# Reading an antibody interface on an integrase DNA-binding domain

The binder, an antibody Fv, covers a patch of strands and loops on the arm-type DNA-binding domain of an Enterobacteriaceae integrase. This surface mixes arginines and lysines with threonines and small nonpolar side chains. All structures and outcomes here are computed, not measured.

Target sequence: MAVLTPPLSASEVQKAKPAAKDYELFDGQGLTLFVRTTGKKIWRFRYKRPGSTTRTTITLGYYPVMSLASARTLHAEKLALLVQGG

Starting design: VH: QVQLVESGGGLVQPGRSLRLSCAASGFTFSDYWMHWVRQVPGKGLEWVSGIFYDGSSTVYADFVKGRFTIARDNAKNSLFLQMNSLRAEDTALYYCAKFPYYGGNPDYYSSVWGQGTTVTVSS VL: AIQMTQSPSSLSASVGDRVTITCRTSQTEYPEINWYQQKPGKAPKLLIYDVSNLASGVPSRFSGSGYGTDFTLTISSLQPEDFATYFCQQEDNGDSAFGQGTKVEIK

Numbering runs sequentially along each chain. Binder residues are called heavy or light. At the start, the heavy chain rests on the target's P18–A20 and T38–K40, while the light chain reaches target K21, D22, R36–T38, K40, R44 and T59.

## Step 1

What does light E29Q do to the starting design? Predicted binding is about the same. This CDR-L1 glutamate forms a salt bridge with target R44, whereas glutamine finds no steady partner, so the bridge appears dispensable. The starting design remains the current lead.

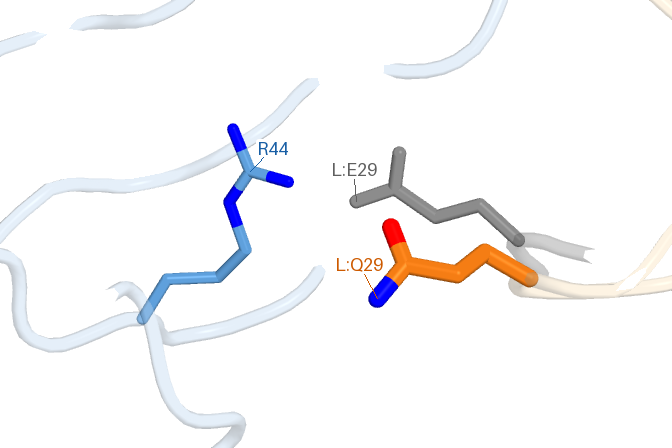
Light E29Q beside target R44, with the old side chain gray, the new one orange and target residues blue. Each close-up shows one of several predicted models, with close polar atoms joined by dashes; the discussion ignores those that don't recur across predictions.

## Step 2

How does light N93D, in CDR-L3, fare? It underperforms in silico and is dropped. Asparagine hydrogen-bonds to the side chain and backbone of target D22. Aspartate gains a salt bridge with target K21, but loses those bonds and puts a negative charge beside D22, probably the greater cost.

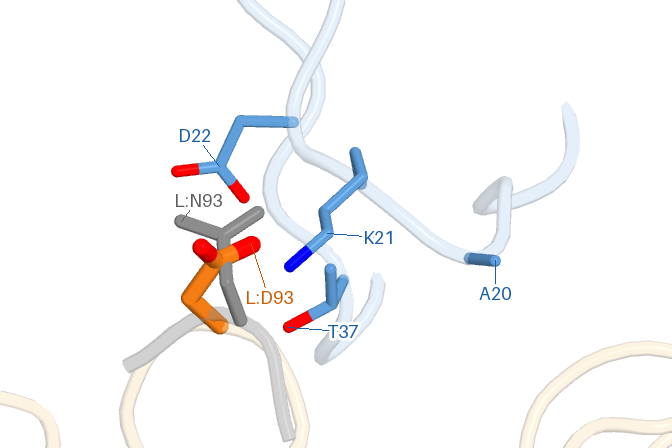
Light N93D with target A20, K21, D22 and T37.

## Step 3

What follows from heavy Y101G + heavy G103R + light G94L? The variant scores far below the current lead and is discarded. In CDR-H3, heavy Y101 lies against target P18, T38 and G39, while both glycines only graze the target. The variant cannot be placed reliably, and no single edit can be blamed.

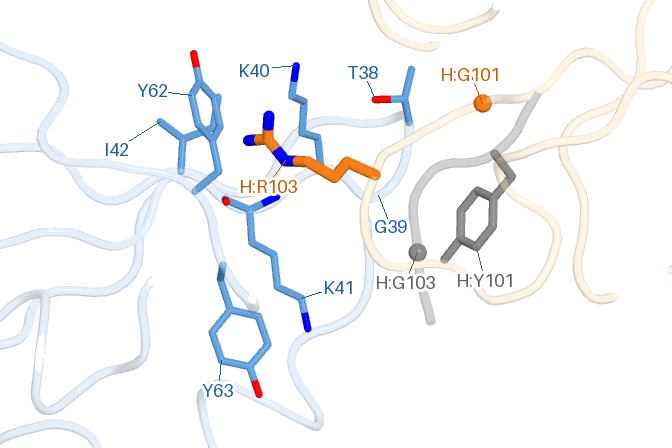
Heavy G103R + Y101G laid onto the earlier design's pose, near target T38, G39 and K40.

## Step 4

What happens with light G94P alone? Predicted binding is weaker, so glycine stays. It brushes target T37, whereas proline brushes target A20, and neighboring light N93 loses its hydrogen bonds to target D22. The rigid ring may reshape CDR-L3 unfavorably.

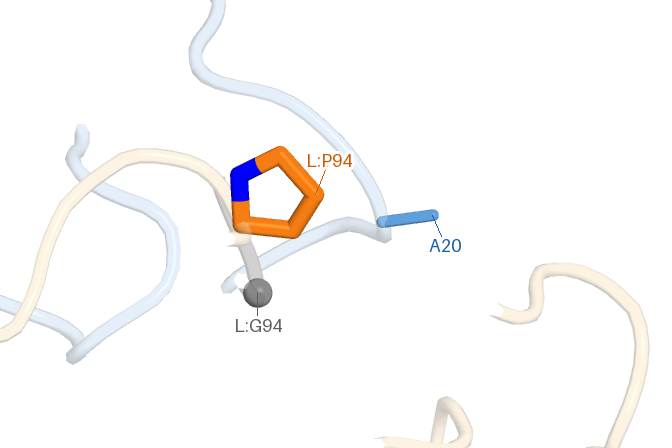
Light G94P near target A20.

## Step 5

How does heavy S57A + light E29Q + light Y30D compare? It outperforms the starting design in silico and becomes the current lead.

Light Y30 lies against target F34 and I42 and hydrogen-bonds to target R44 and T59. Aspartate gives up F34 but keeps I42, T59 and a backbone bond to target R36, while forming a salt bridge with R44 and a hydrogen bond to target Y62. Light Q29 rests against R44, and heavy position 57 just skims target A20 before and after. A carboxylate suits these basic and hydroxyl partners, but the gain belongs to the combination, since light Y30D is not isolated.

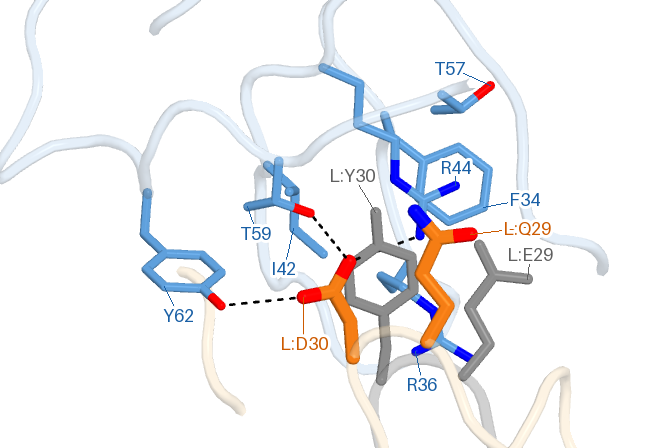
Light Y30D + E29Q with target F34, R36, I42, R44, T59 and Y62.

## Step 6

What is the effect of light N93V? Predicted binding is much weaker, and the edit is dropped. In the current lead, asparagine contacts target K21 and D22 and hydrogen-bonds to the D22 backbone. The valine variant has no dependable pose, perhaps because its side chain cannot donate a hydrogen bond.

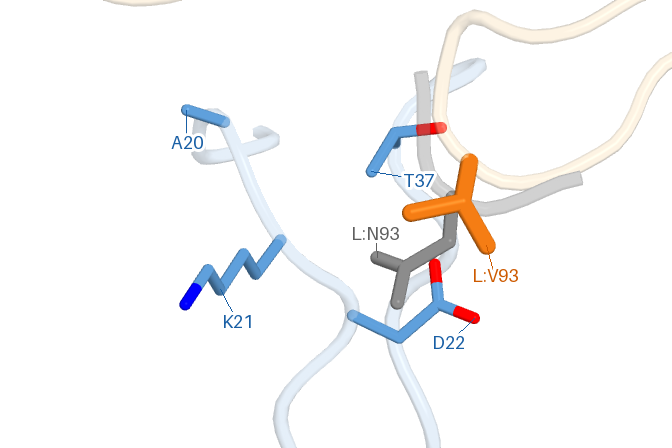
Light N93V with target A20, K21, D22 and T37.

## Step 7

Where does light E91L, in CDR-L3, land? It scores above the current lead and is carried forward. Both side chains press against target T38, and contact with target G39 passes from heavy Y101 to heavy Y102. Glutamate has no salt bridge to the target here, so leucine plausibly offers similar packing without the cost of burying a charge.

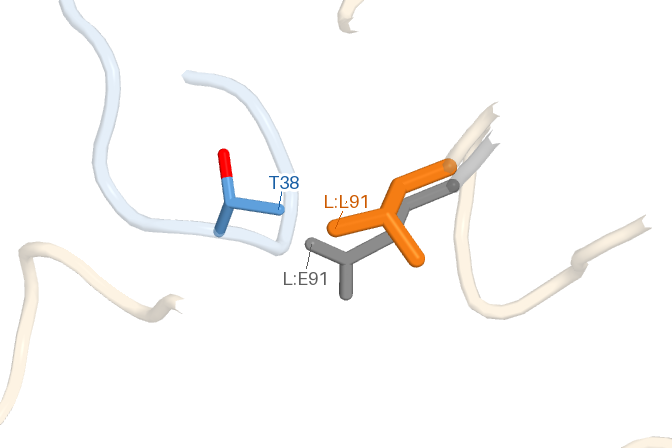
Light E91L against target T38.

## Step 8

What comes of light G94D? The variant underperforms in silico and is set aside. Glycine now makes a backbone hydrogen bond to target T37, while aspartate only grazes T37 and target A20. Light N93 shifts toward T37, leaving target K21 and its bond to the target D22 backbone. As with proline, replacing glycine seems to disturb its neighbor.

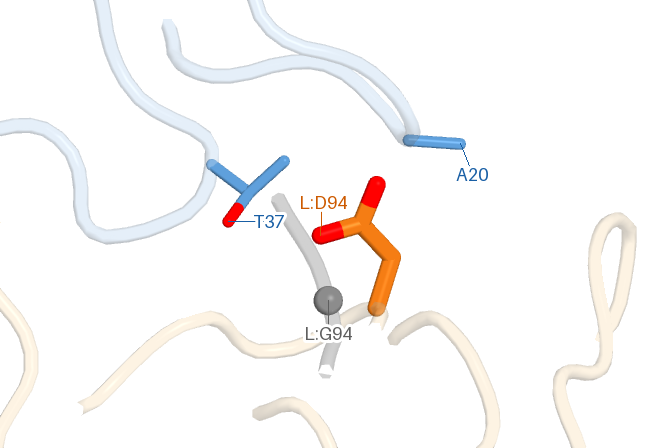
Light G94D near target A20 and T37.

## Step 9

How does heavy Y101V + heavy G103S + light D30S perform? It scores far below the current lead, which stays. The edits replace a tyrosine lying on target P18 and T38, a glycine skimming T38, and the aspartate paired with target R44. No reliable pose emerges. Losing the salt bridge may matter, but the effects cannot be separated.

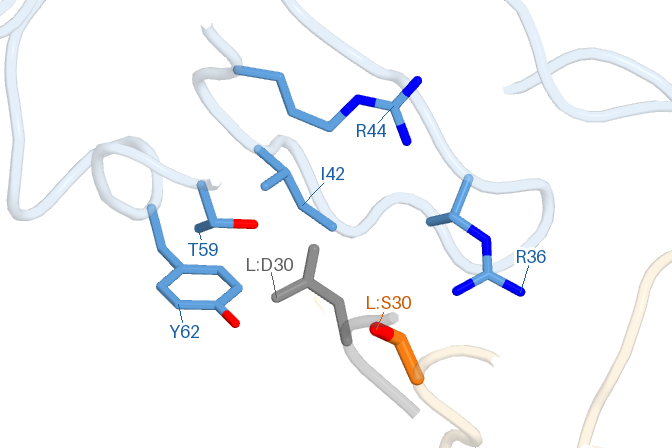
Light D30S with target R36, I42, R44, T59 and Y62.

## Step 10

What does heavy Y101I do by itself? Predicted binding is stronger, and this becomes the current lead. Isoleucine keeps tyrosine's contact with target T38 but gives up target P18. No new contact explains the gain. The result does show that the ring is unnecessary, so its removal need not be the cause of the drops in steps 3 and 9.

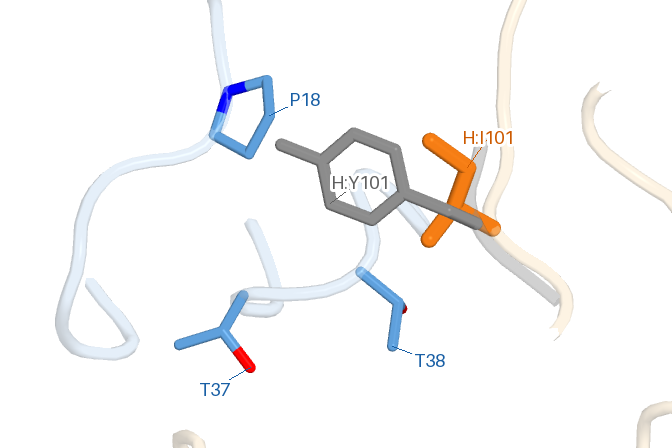
Heavy Y101I with target P18, T37 and T38.

## Step 11

And heavy F52I, in CDR-H2? It underperforms in silico, so phenylalanine is retained. The ring spans target P18, A19 and A20, whereas isoleucine reaches only the alanines. Heavy Y53 picks up P18 and heavy A57 settles on A20, but heavy W33 loses A20. A broad ring seems to cover this loop better.

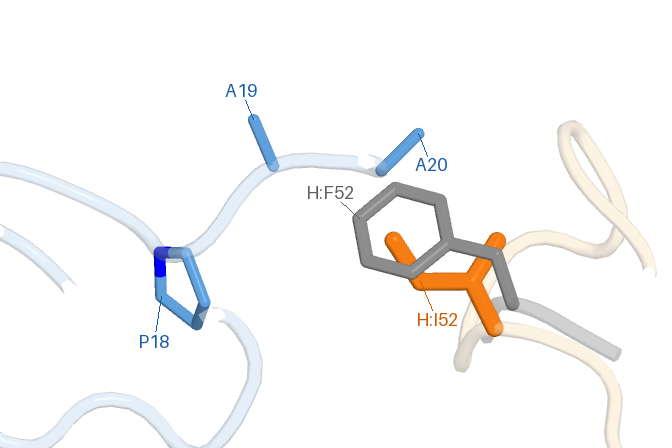
Heavy F52I against target P18, A19 and A20.

## Step 12

How does light D92E, in CDR-L3, score? It comes out about level with the current lead and is not adopted. Either acid forms a salt bridge with target R36 while sitting near the like charge of target D22, so the extra length appears to matter little.

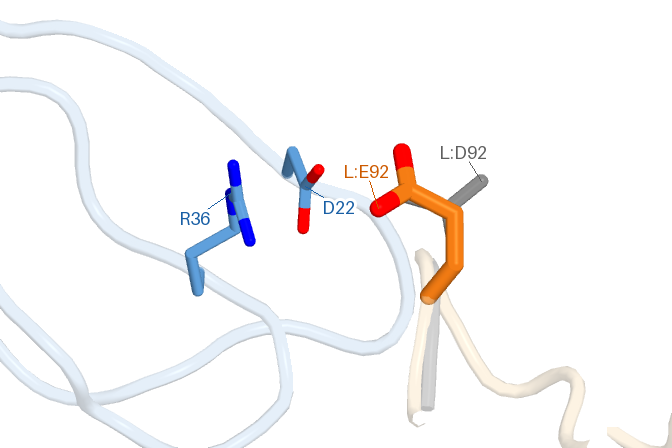
Light D92E with target D22 and R36.

## Step 13

What results from light D30W? Predicted binding is far weaker, and aspartate stays. Tryptophan keeps the backbone bond to target R36 and leans on target R44, but loses the salt bridge, the packing on target I42 and the hydrogen bonds to target T59 and Y62. Light Q29 also loses a bond to the target T57 backbone. Bulk apparently cannot replace this polar network, in which even the original tyrosine takes part through its hydroxyl.

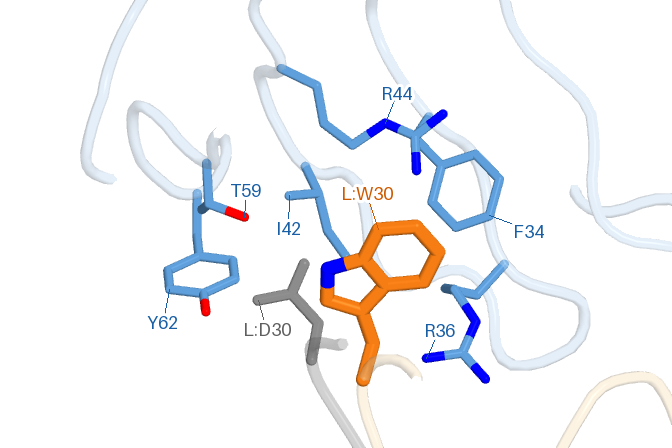
Light D30W with target F34, R36, I42, R44, T59 and Y62.

## Step 14

What about light V51N, in CDR-L2? Predicted binding is essentially unchanged, and the current lead stands. Neither residue makes lasting contact with the target, which fits the lack of effect.

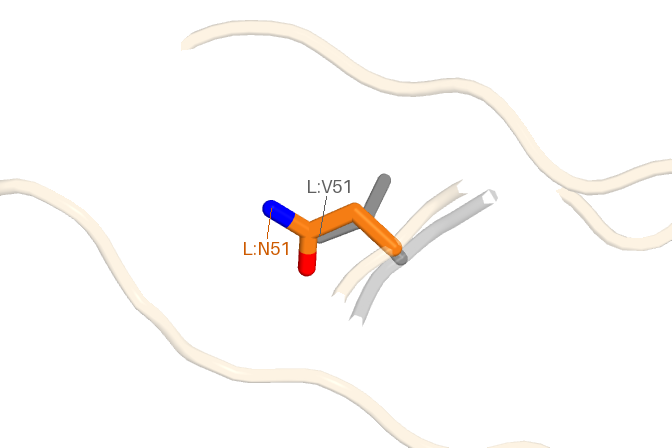
Light V51N, with no target residue close enough to be drawn.

## Step 15

How does light N93V fare now that light E91L and heavy Y101I are in place? It again scores far below the current lead and is dropped. This time valine is modelled against target T37, without asparagine's contacts to target K21 and D22. Both aspartate and valine lack the amide donor, supporting the inference that it matters here.

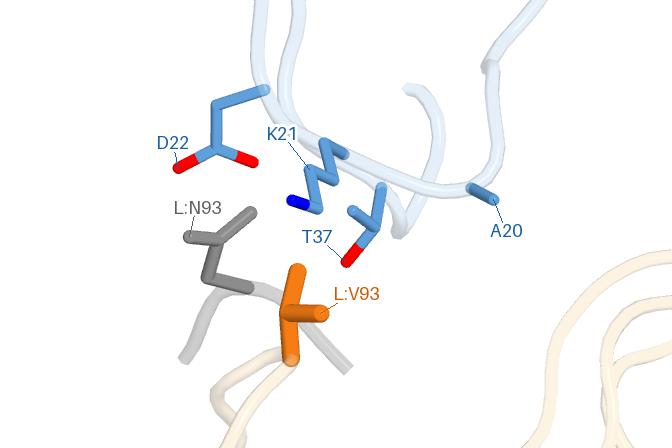
Light N93V with target A20, K21, D22 and T37.

## Step 16

What does light Q29A change? The variant scores about the same, leaving the current lead in place. Glutamine hydrogen-bonds to the target T57 backbone, while alanine merely brushes target R36 and R44. Like the salt bridge in step 1, this bond seems to add little.

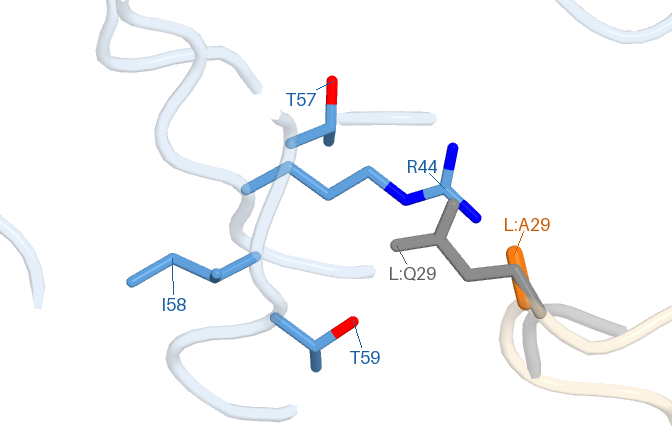
Light Q29A near target R44, T57, I58 and T59.

## The final design

The best design overall comes from step 10 and carries heavy S57A + heavy Y101I + light E29Q + light Y30D + light E91L. Its predicted binding is far stronger than that of the start, and its interface is modelled with confidence.

Final sequence: VH: QVQLVESGGGLVQPGRSLRLSCAASGFTFSDYWMHWVRQVPGKGLEWVSGIFYDGSATVYADFVKGRFTIARDNAKNSLFLQMNSLRAEDTALYYCAKFPIYGGNPDYYSSVWGQGTTVTVSS VL: AIQMTQSPSSLSASVGDRVTITCRTSQTQDPEINWYQQKPGKAPKLLIYDVSNLASGVPSRFSGSGYGTDFTLTISSLQPEDFATYFCQQLDNGDSAFGQGTKVEIK

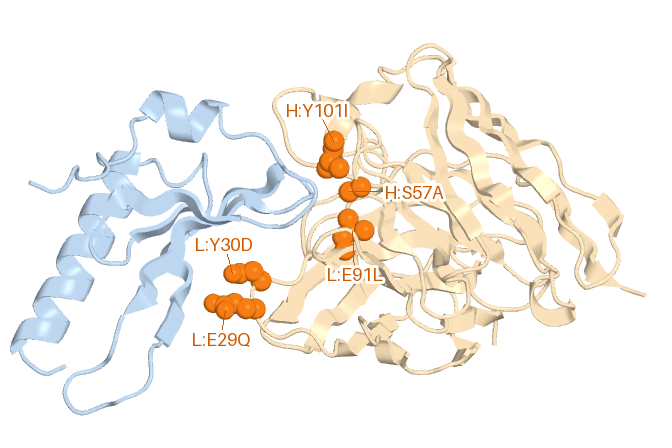
The whole final complex, with the target pale blue, the binder pale orange and side chains that differ from the start as orange spheres.

## What the predictions favor

On the target's basic strands, the predictions favor well-placed acids. Light D30 meets target R44, T59 and Y62, and either acid at light 92 pairs with target R36. Light E32 and D50 form salt bridges with target R36 and K40 respectively, though neither is tested by an edit.

Around target T38, they favor aliphatic side chains, leucine at light 91 and isoleucine at heavy 101, alongside a backbone hydrogen bond from heavy Y102. The target's P18–A20 loop suits the ring of heavy F52, with heavy W33 nearby. Beside target K21 and D22, the preference is for asparagine at light 93 followed by glycine at light 94.

Light positions 29 and 51 tolerate the changes tried. The substitutions to avoid are tryptophan at light 30, aspartate or valine at light 93, proline or aspartate at light 94, and isoleucine at heavy 52.